# Reading a nanobody's interface with an AbiEi family antitoxin

Target sequence: MKSNGERILAYAEQRKQFTPQDVRDELDIPHTSISGAIGQLVHSGELMVIEKGVYRAMNRKIKRELERLVLFGKAGRVA

Starting nanobody (VHH) sequence: QVQLVETGGGSVQAGDSLTLSCAASERISSAVPVGWYRQVPGKEREPVAALNNYLGTTNYADSVEGRFTISRDNAKNTMYLRMSSLKPEDTAVYYCAANYLGDDDYITTYWGQGTQVTVSS

Folding the sequences together gives this model.
Amino acid sequence: MKSNGERILAYAEQRKQFTPQDVRDELDIPHTSISGAIGQLVHSGELMVIEKGVYRAMNRKIKRELERLVLFGKAGRVA
Amino acid sequence: QVQLVETGGGSVQAGDSLTLSCAASERISSAVPVGWYRQVPGKEREPVAALNNYLGTTNYADSVEGRFTISRDNAKNTMYLRMSSLKPEDTAVYYCAANYLGDDDYITTYWGQGTQVTVSS
Repeated sequence: MKSNGERILAYAEQRKQFTPQDVRDELDIPHTSISGAIGQLVHSGELMVIEKGVYRAMNRKIKRELERLVLFGKAGRVA
Repeated sequence: QVQLVETGGGSVQAGDSLTLSCAASERISSAVPVGWYRQVPGKEREPVAALNNYLGTTNYADSVEGRFTISRDNAKNTMYLRMSSLKPEDTAVYYCAANYLGDDDYITTYWGQGTQVTVSS
């Protein structure tokens, strides 16, 4: 049985980005549960906020790009 | 595409404080990583401070840790670098940057034109 969060994440992985309205339109999830489920996925790092009300799924490539950016000043050195 | 403009640079004495501002031409999502970099002529641009809400991190170069603070005011589309206890070694052109995640999952960095900070002993 998939949780609402698992269903939203599976949906997110098939798209470049999405909104809560997209979830309301495409998934059979109680409307009152959508913002909470999205929020939990953002907190866990499985979704990214691109801008207010717009989300993407995190993936390994994106995570590596973001980590490289944080480590930019240390790129030529062993930690 | 977004344009960034740094202000607040100038000439100050060692030990002084200075706050740099970076105004964006359009709203930048609070999630977009932002940073301040600096460049001394003849040297490569180096990171000074970075705020990365995607990763929940704030980082500073060792040379400025404890003296500089990066922040942003999303309502004003403005990022800041508060610099205190300035040293002659902090003399540089300071650039702000915004790091956008593209549809191809690569980061594109947009830079400001820079503002000069000169710290005299």

The target is a type IV toxin-antitoxin system AbiEi family antitoxin domain-containing protein from Oceanisphaera sediminis. The site combines a helical stretch (K61, I62, E65, L66, L69), strand residues (M48, I50, R56) and loop residues (N59, F72). All three of the nanobody's binding loops, the CDRs, reach it, while framework residues Y37 and P47 lie against target F72.

Every structure and outcome here comes from computation, with nothing measured at the bench. Numbering runs sequentially along each chain, with no antibody scheme. Each mutant is built on and compared with the current lead, initially the starting nanobody.

## CDR3 and CDR2 across the helix and strands

Is there any binding benefit from L55Y+L101T+D105F?

Prediction: None, it's a liability. In the lead, CDR2's L55 touches target L66, and CDR3's L101 nestles among target M48, R56 and I62. Binder D105 forms a salt bridge with target R56 and a hydrogen bond to target N59. Phenylalanine can make neither, a plausible cost, but the mutant has no reliable pose to check.

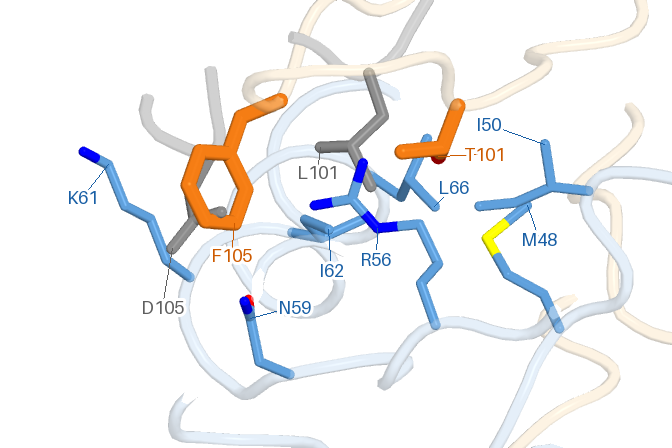
D105F and L101T near target M48, R56, N59 and I62, with old side chains gray, new ones orange and target residues blue. Here and below, any dashes link polar atoms that lie close in one sampled model; the discussion ignores those that don't recur across predictions.

Can Y54R+L101I+I107S be regarded as beneficial for engaging the target?

Prediction: No, it is detrimental. Binder Y54 covers target M48 and L66, while I107 leans on target E65 and hydrogen-bonds to it through the backbone. The mutant's placement is uncertain. Putting charge and polarity on these packing surfaces may hurt, though the changes can't be separated.

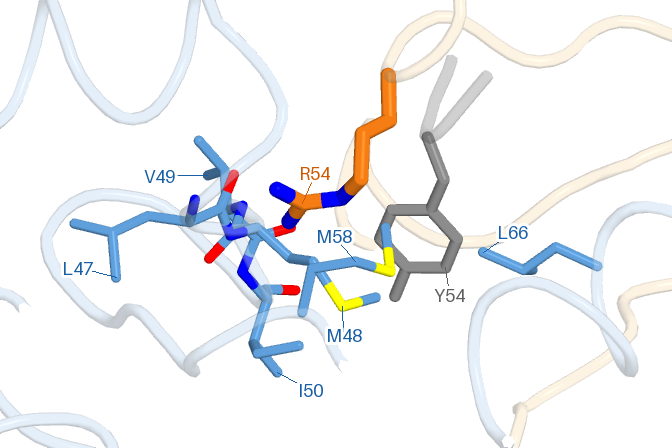
Y54R laid onto the earlier pose, near target M48, V49 and L66.

What does N99A+L101A+D105W mean for binding?

Prediction: Reduced binding, without a dependable pose. The alanines trim side chains that meet target L69 (binder N99) and M48, R56 and I62 (binder L101). Tryptophan removes the charge paired with target R56. Any of these losses could be responsible.

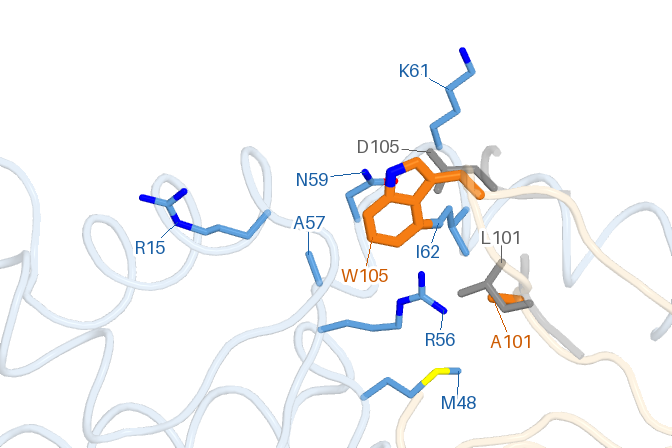
D105W and L101A beside target M48, R56, N59 and I62.

Does I107T bring any binding benefit?

Prediction: No, it's a liability, and the model cannot place it convincingly. Threonine keeps the backbone that bonds to target E65, so the likely problem is its smaller, more polar side chain.

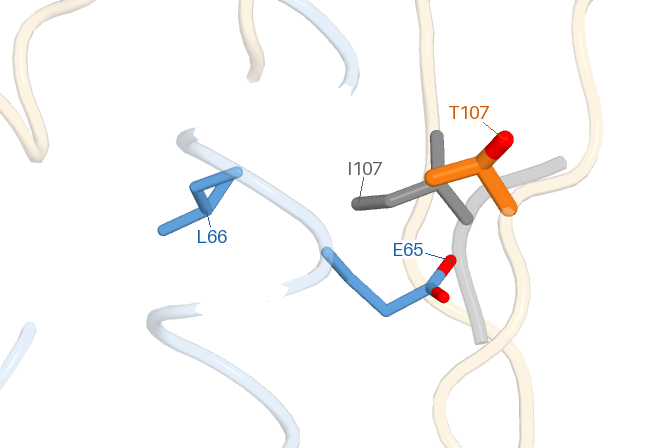
I107T laid onto the earlier pose, by target E65 and L66.

Can L101W be counted as helpful?

Prediction: No, it is detrimental. Leucine fits among target M48, R56 and I62, whereas the tryptophan mutant finds no clear pose. Both are hydrophobic, which suggests that shape matters in this niche.

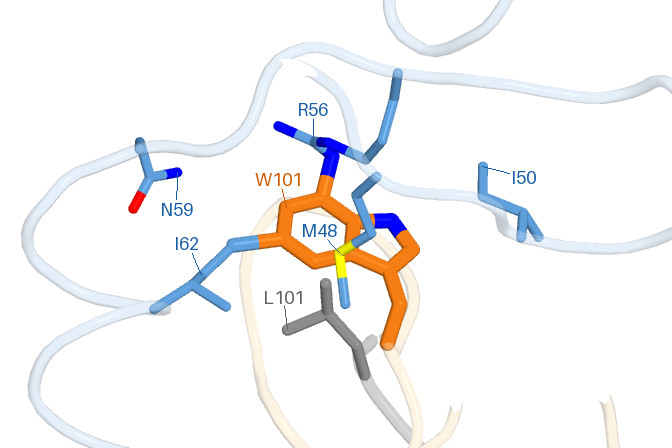
L101W among target M48, I50, R56 and I62.

How does I107F affect binding?

Prediction: Enhanced binding. Phenylalanine keeps both the backbone hydrogen bond and the packing with target E65, and also reaches target L66 and L69. A broad ring plausibly covers these helix leucines better than isoleucine can. The pose shifts, and binder Y54 gains a hydrogen bond to the backbone of target V49. This mutant becomes the current lead.

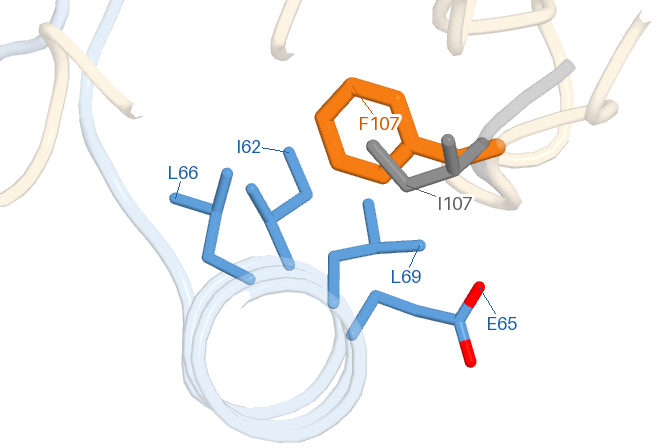
I107F against target I62, E65, L66 and L69.

## The three loops around the site

Is anything gained from L55Y?

Prediction: No benefit, no harm. Binder L55 now touches target L66, E67 and V70, while tyrosine touches only L66. The narrower contact has little apparent cost, and the lead keeps leucine.

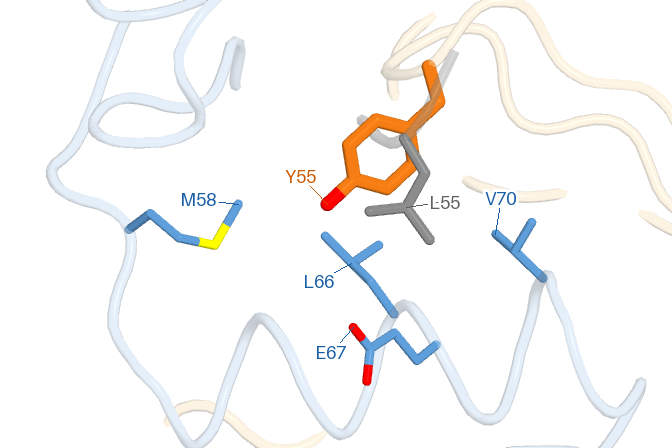
L55Y near target L66, E67 and V70.

Can S29A be regarded as beneficial?

Prediction: No, it is detrimental. In this lead, CDR1's S29 hydrogen-bonds to the backbone of target I50. Alanine lacks the hydroxyl, which may be why the mutant has no settled pose.

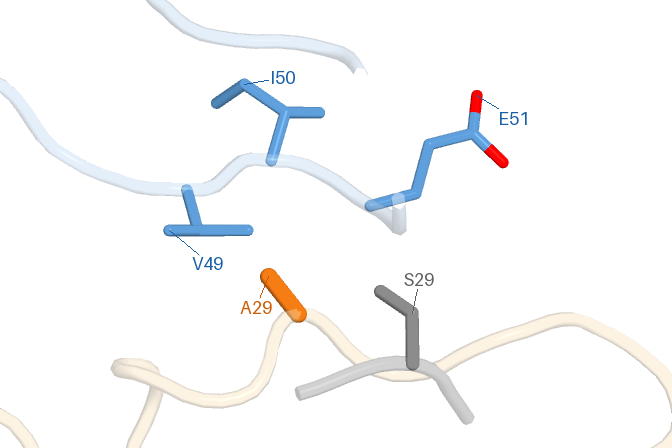
S29A beside target V49, I50 and E51.

What is the binding consequence of N52G+L101P+D105T?

Prediction: Sharply reduced binding, with no trustworthy pose. Glycine removes binder N52's side chain, which bonds to the backbone of target L66 and touches V70. Proline constrains CDR3 where L101 meets target I62, and threonine gives up the salt bridge to target R56. The blame could be shared.

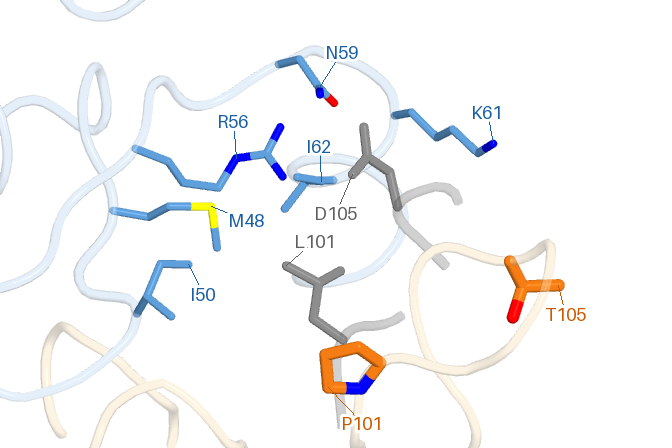
D105T and L101P laid onto the earlier pose, near target R56, N59 and I62.

Is there any binding benefit from Y54A+N99F+Y106R?

Prediction: Yes, a benefit, though the local contacts don't readily explain it. Binder A54 only grazes target V49, giving up tyrosine's hydrogen bond there and its packing with M48 and L66. F99 meets target L69 as asparagine did, with a greasier surface. R106 replaces packing against target K61 and E65 with a positive charge near K61, normally unfavorable.

The pose also shifts: binder A31 reaches target V49, A50 reaches target V70, and P33 moves from target L69 to V70. No single change can take the credit, and all three enter the current lead.

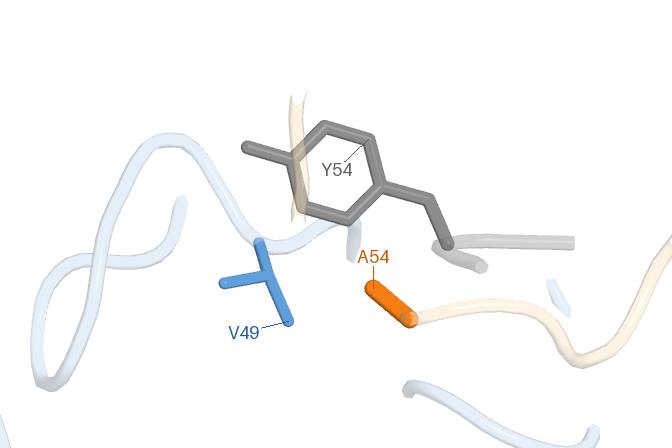
Y54A near target V49, with the old binder laid onto the new pose.

Can D103Y be considered good for target engagement?

Prediction: Yes, it is beneficial. Binder D103 offers a backbone hydrogen bond to target K16. Tyrosine instead spreads over target Q17, I50, E51 and V54 and hydrogen-bonds to E51. A ring with a polar tip seems well suited to this mixed surface.

Elsewhere, binder L55 gains target K63 and E67, P33 trades target V70 for L66, and D105 loses a salt bridge to target K16. Y103 joins the current lead.

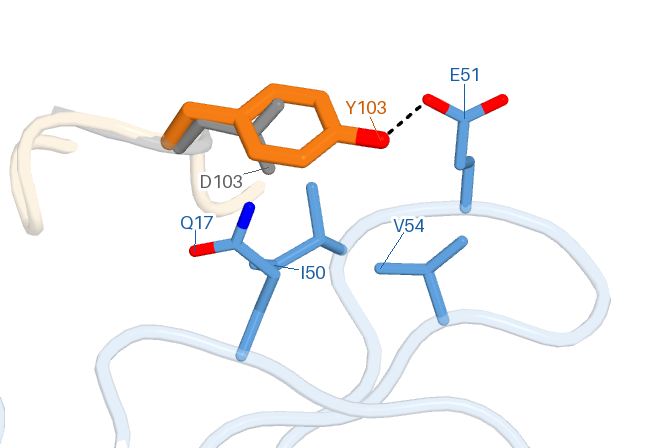
D103Y by target Q17, I50, E51 and V54, with the old binder laid onto the new pose.

## CDR1 and the helix-facing residues

What does S29F do to binding?

Prediction: Reduced binding. By now binder S29 has no persistent contact with the target, and phenylalanine makes none either, so contacts don't explain the decline.

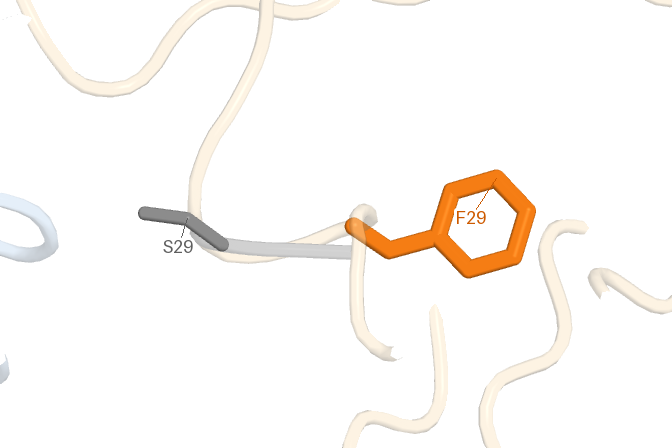
S29F, with the old binder laid onto the new pose and no target residue close enough to draw.

Does F99R+L101I+F107I offer any benefit?

Prediction: None, it's a serious liability, with no credible pose. In the lead, binder F99 touches target L69, L101 touches M48, I50 and I62, and F107 spans I62, E65, L66 and L69. Adding a charge and reshaping two other side chains probably disrupts this largely hydrophobic patch.

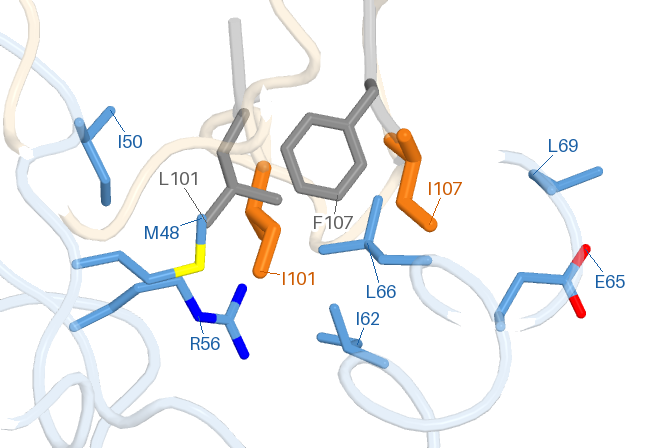
F107I and L101I near target M48, I50, I62, L66 and L69.

Can N52Y+Y103T+F107L be regarded as beneficial?

Prediction: No, it is strongly detrimental, and the pose is unresolved. Tyrosine adds bulk where binder N52 meets target V70. The other changes remove the rings covering the target's strands (Y103) and helix (F107). Leucine is never tried alone at 107, so its share is unknown.

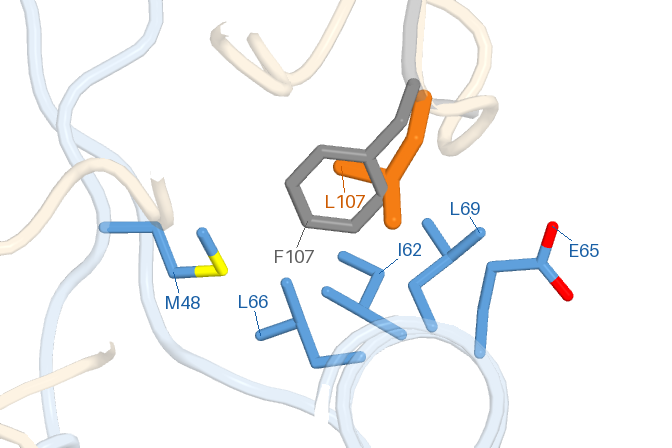
F107L facing target I62, E65, L66 and L69.

How does binding respond to S29F+N53T+F107I?

Prediction: Greatly reduced binding, again without a reliable placement. Binder S29 has no lasting contact and N53 merely brushes target H43. That makes losing F107's cover of the helix the leading suspect, although S29F is also unfavorable alone.

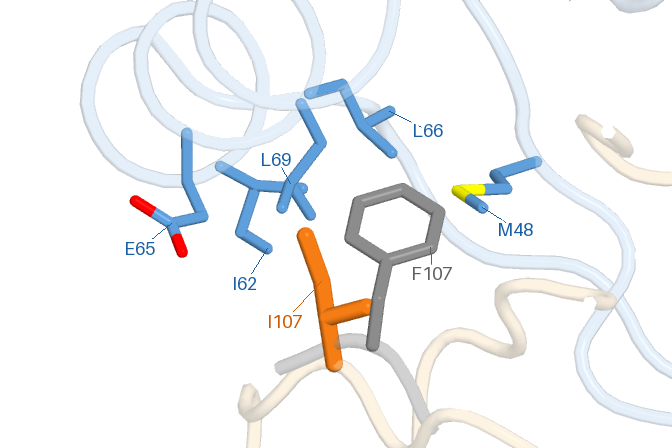
F107I next to target I62, E65, L66 and L69.

Is there any binding benefit from I28T+S29F+F107I?

Prediction: None, it's a major liability. Binder T28 touches target V49 and K52, where I28 had no stable partner, and position 29 still has none. I107 keeps target E65, L66 and L69 but misses I62. Binder D104 loses its backbone hydrogen bond to target K61, and framework Y60 and D62 lose their hydrogen bond and salt bridge to target K74. The damage appears to spread beyond the changed positions.

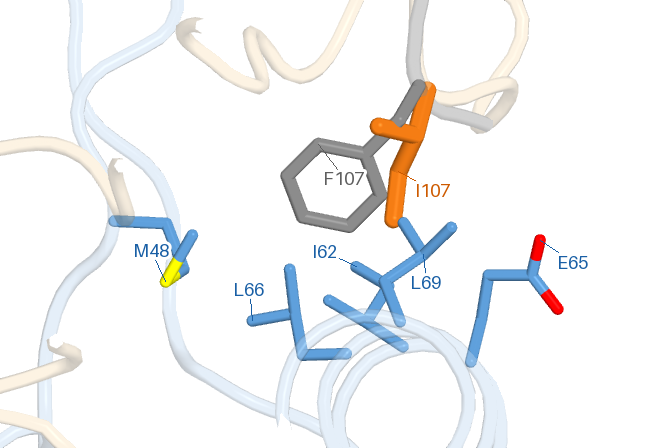
F107I alongside target I62, E65, L66 and L69.

Can I28T alone be called beneficial?

Prediction: No, it is strongly detrimental. Neither residue holds a steady target contact here. Yet binder N59 loses its hydrogen bond to the backbone of target V70, and Y103 loses packing with target E51 and V54. An indirect effect through CDR1's shape is possible, but local contacts give no explanation.

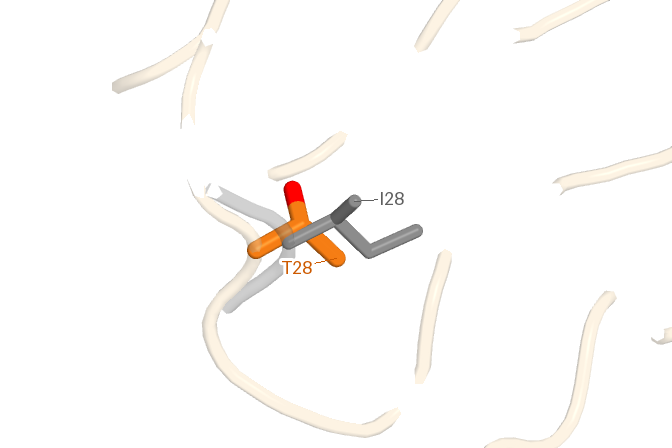
I28T, with the old binder laid onto the new pose and no target residue near enough to show.

What is the consequence of F107I by itself?

Prediction: Much reduced binding, with no well-defined pose. Restoring the original isoleucine removes the ring spanning target I62, E65, L66 and L69. This supports the idea that the helix favors a broad aromatic side chain, and could account for much of the decline in the combinations containing F107I.

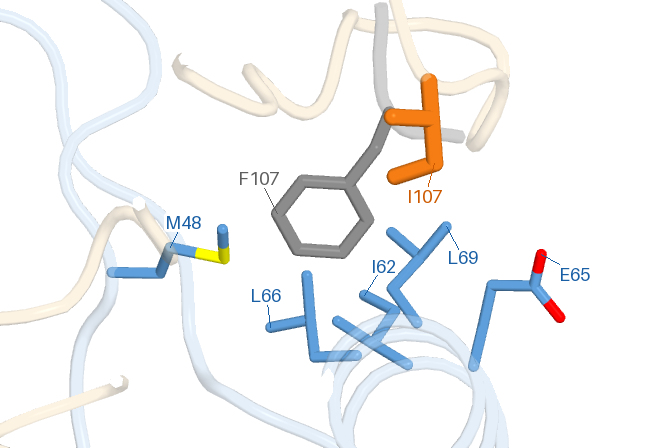
F107I at target I62, E65, L66 and L69.

## What this target wants from a binder

The best design carries Y54A+N99F+D103Y+Y106R+I107F. It is predicted to bind far better than the starting nanobody, with moderate confidence in the modelled interface.

Final sequence: QVQLVETGGGSVQAGDSLTLSCAASERISSAVPVGWYRQVPGKEREPVAALNNALGTTNYADSVEGRFTISRDNAKNTMYLRMSSLKPEDTAVYYCAAFYLGYDDRFTTYWGQGTQVTVSS

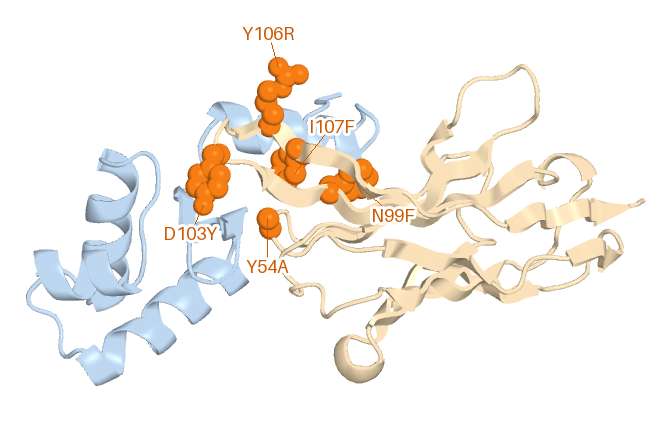
The final complex, with the target pale blue, the binder pale orange and side chains that differ from the start as orange spheres.

The predictions favor two aromatic anchors in CDR3, each supported by a single change. Phenylalanine at 107 covers the target helix from I62 to L69. Tyrosine at 103 covers target Q17, I50 and V54 and hydrogen-bonds to E51.

They also favor keeping leucine at 101, against target M48, I50 and I62, and aspartate at 105, paired with target R56. Every mutant altering either fares worse, although only L101W is tested alone. A54, F99 and R106 are supported only as a group.

Around this core, binder N52 and L55 meet the helix, with tyrosine tolerated at 55 in an earlier lead. Binder N59 bonds to the backbone of target V70 and L71, and framework Y60 and D62 hold target K74.

The predictions argue against smaller or polar residues at 107, tryptophan at 101, and the CDR1 changes I28T, S29A and S29F. Even a residue with no steady target contact can be costly to replace.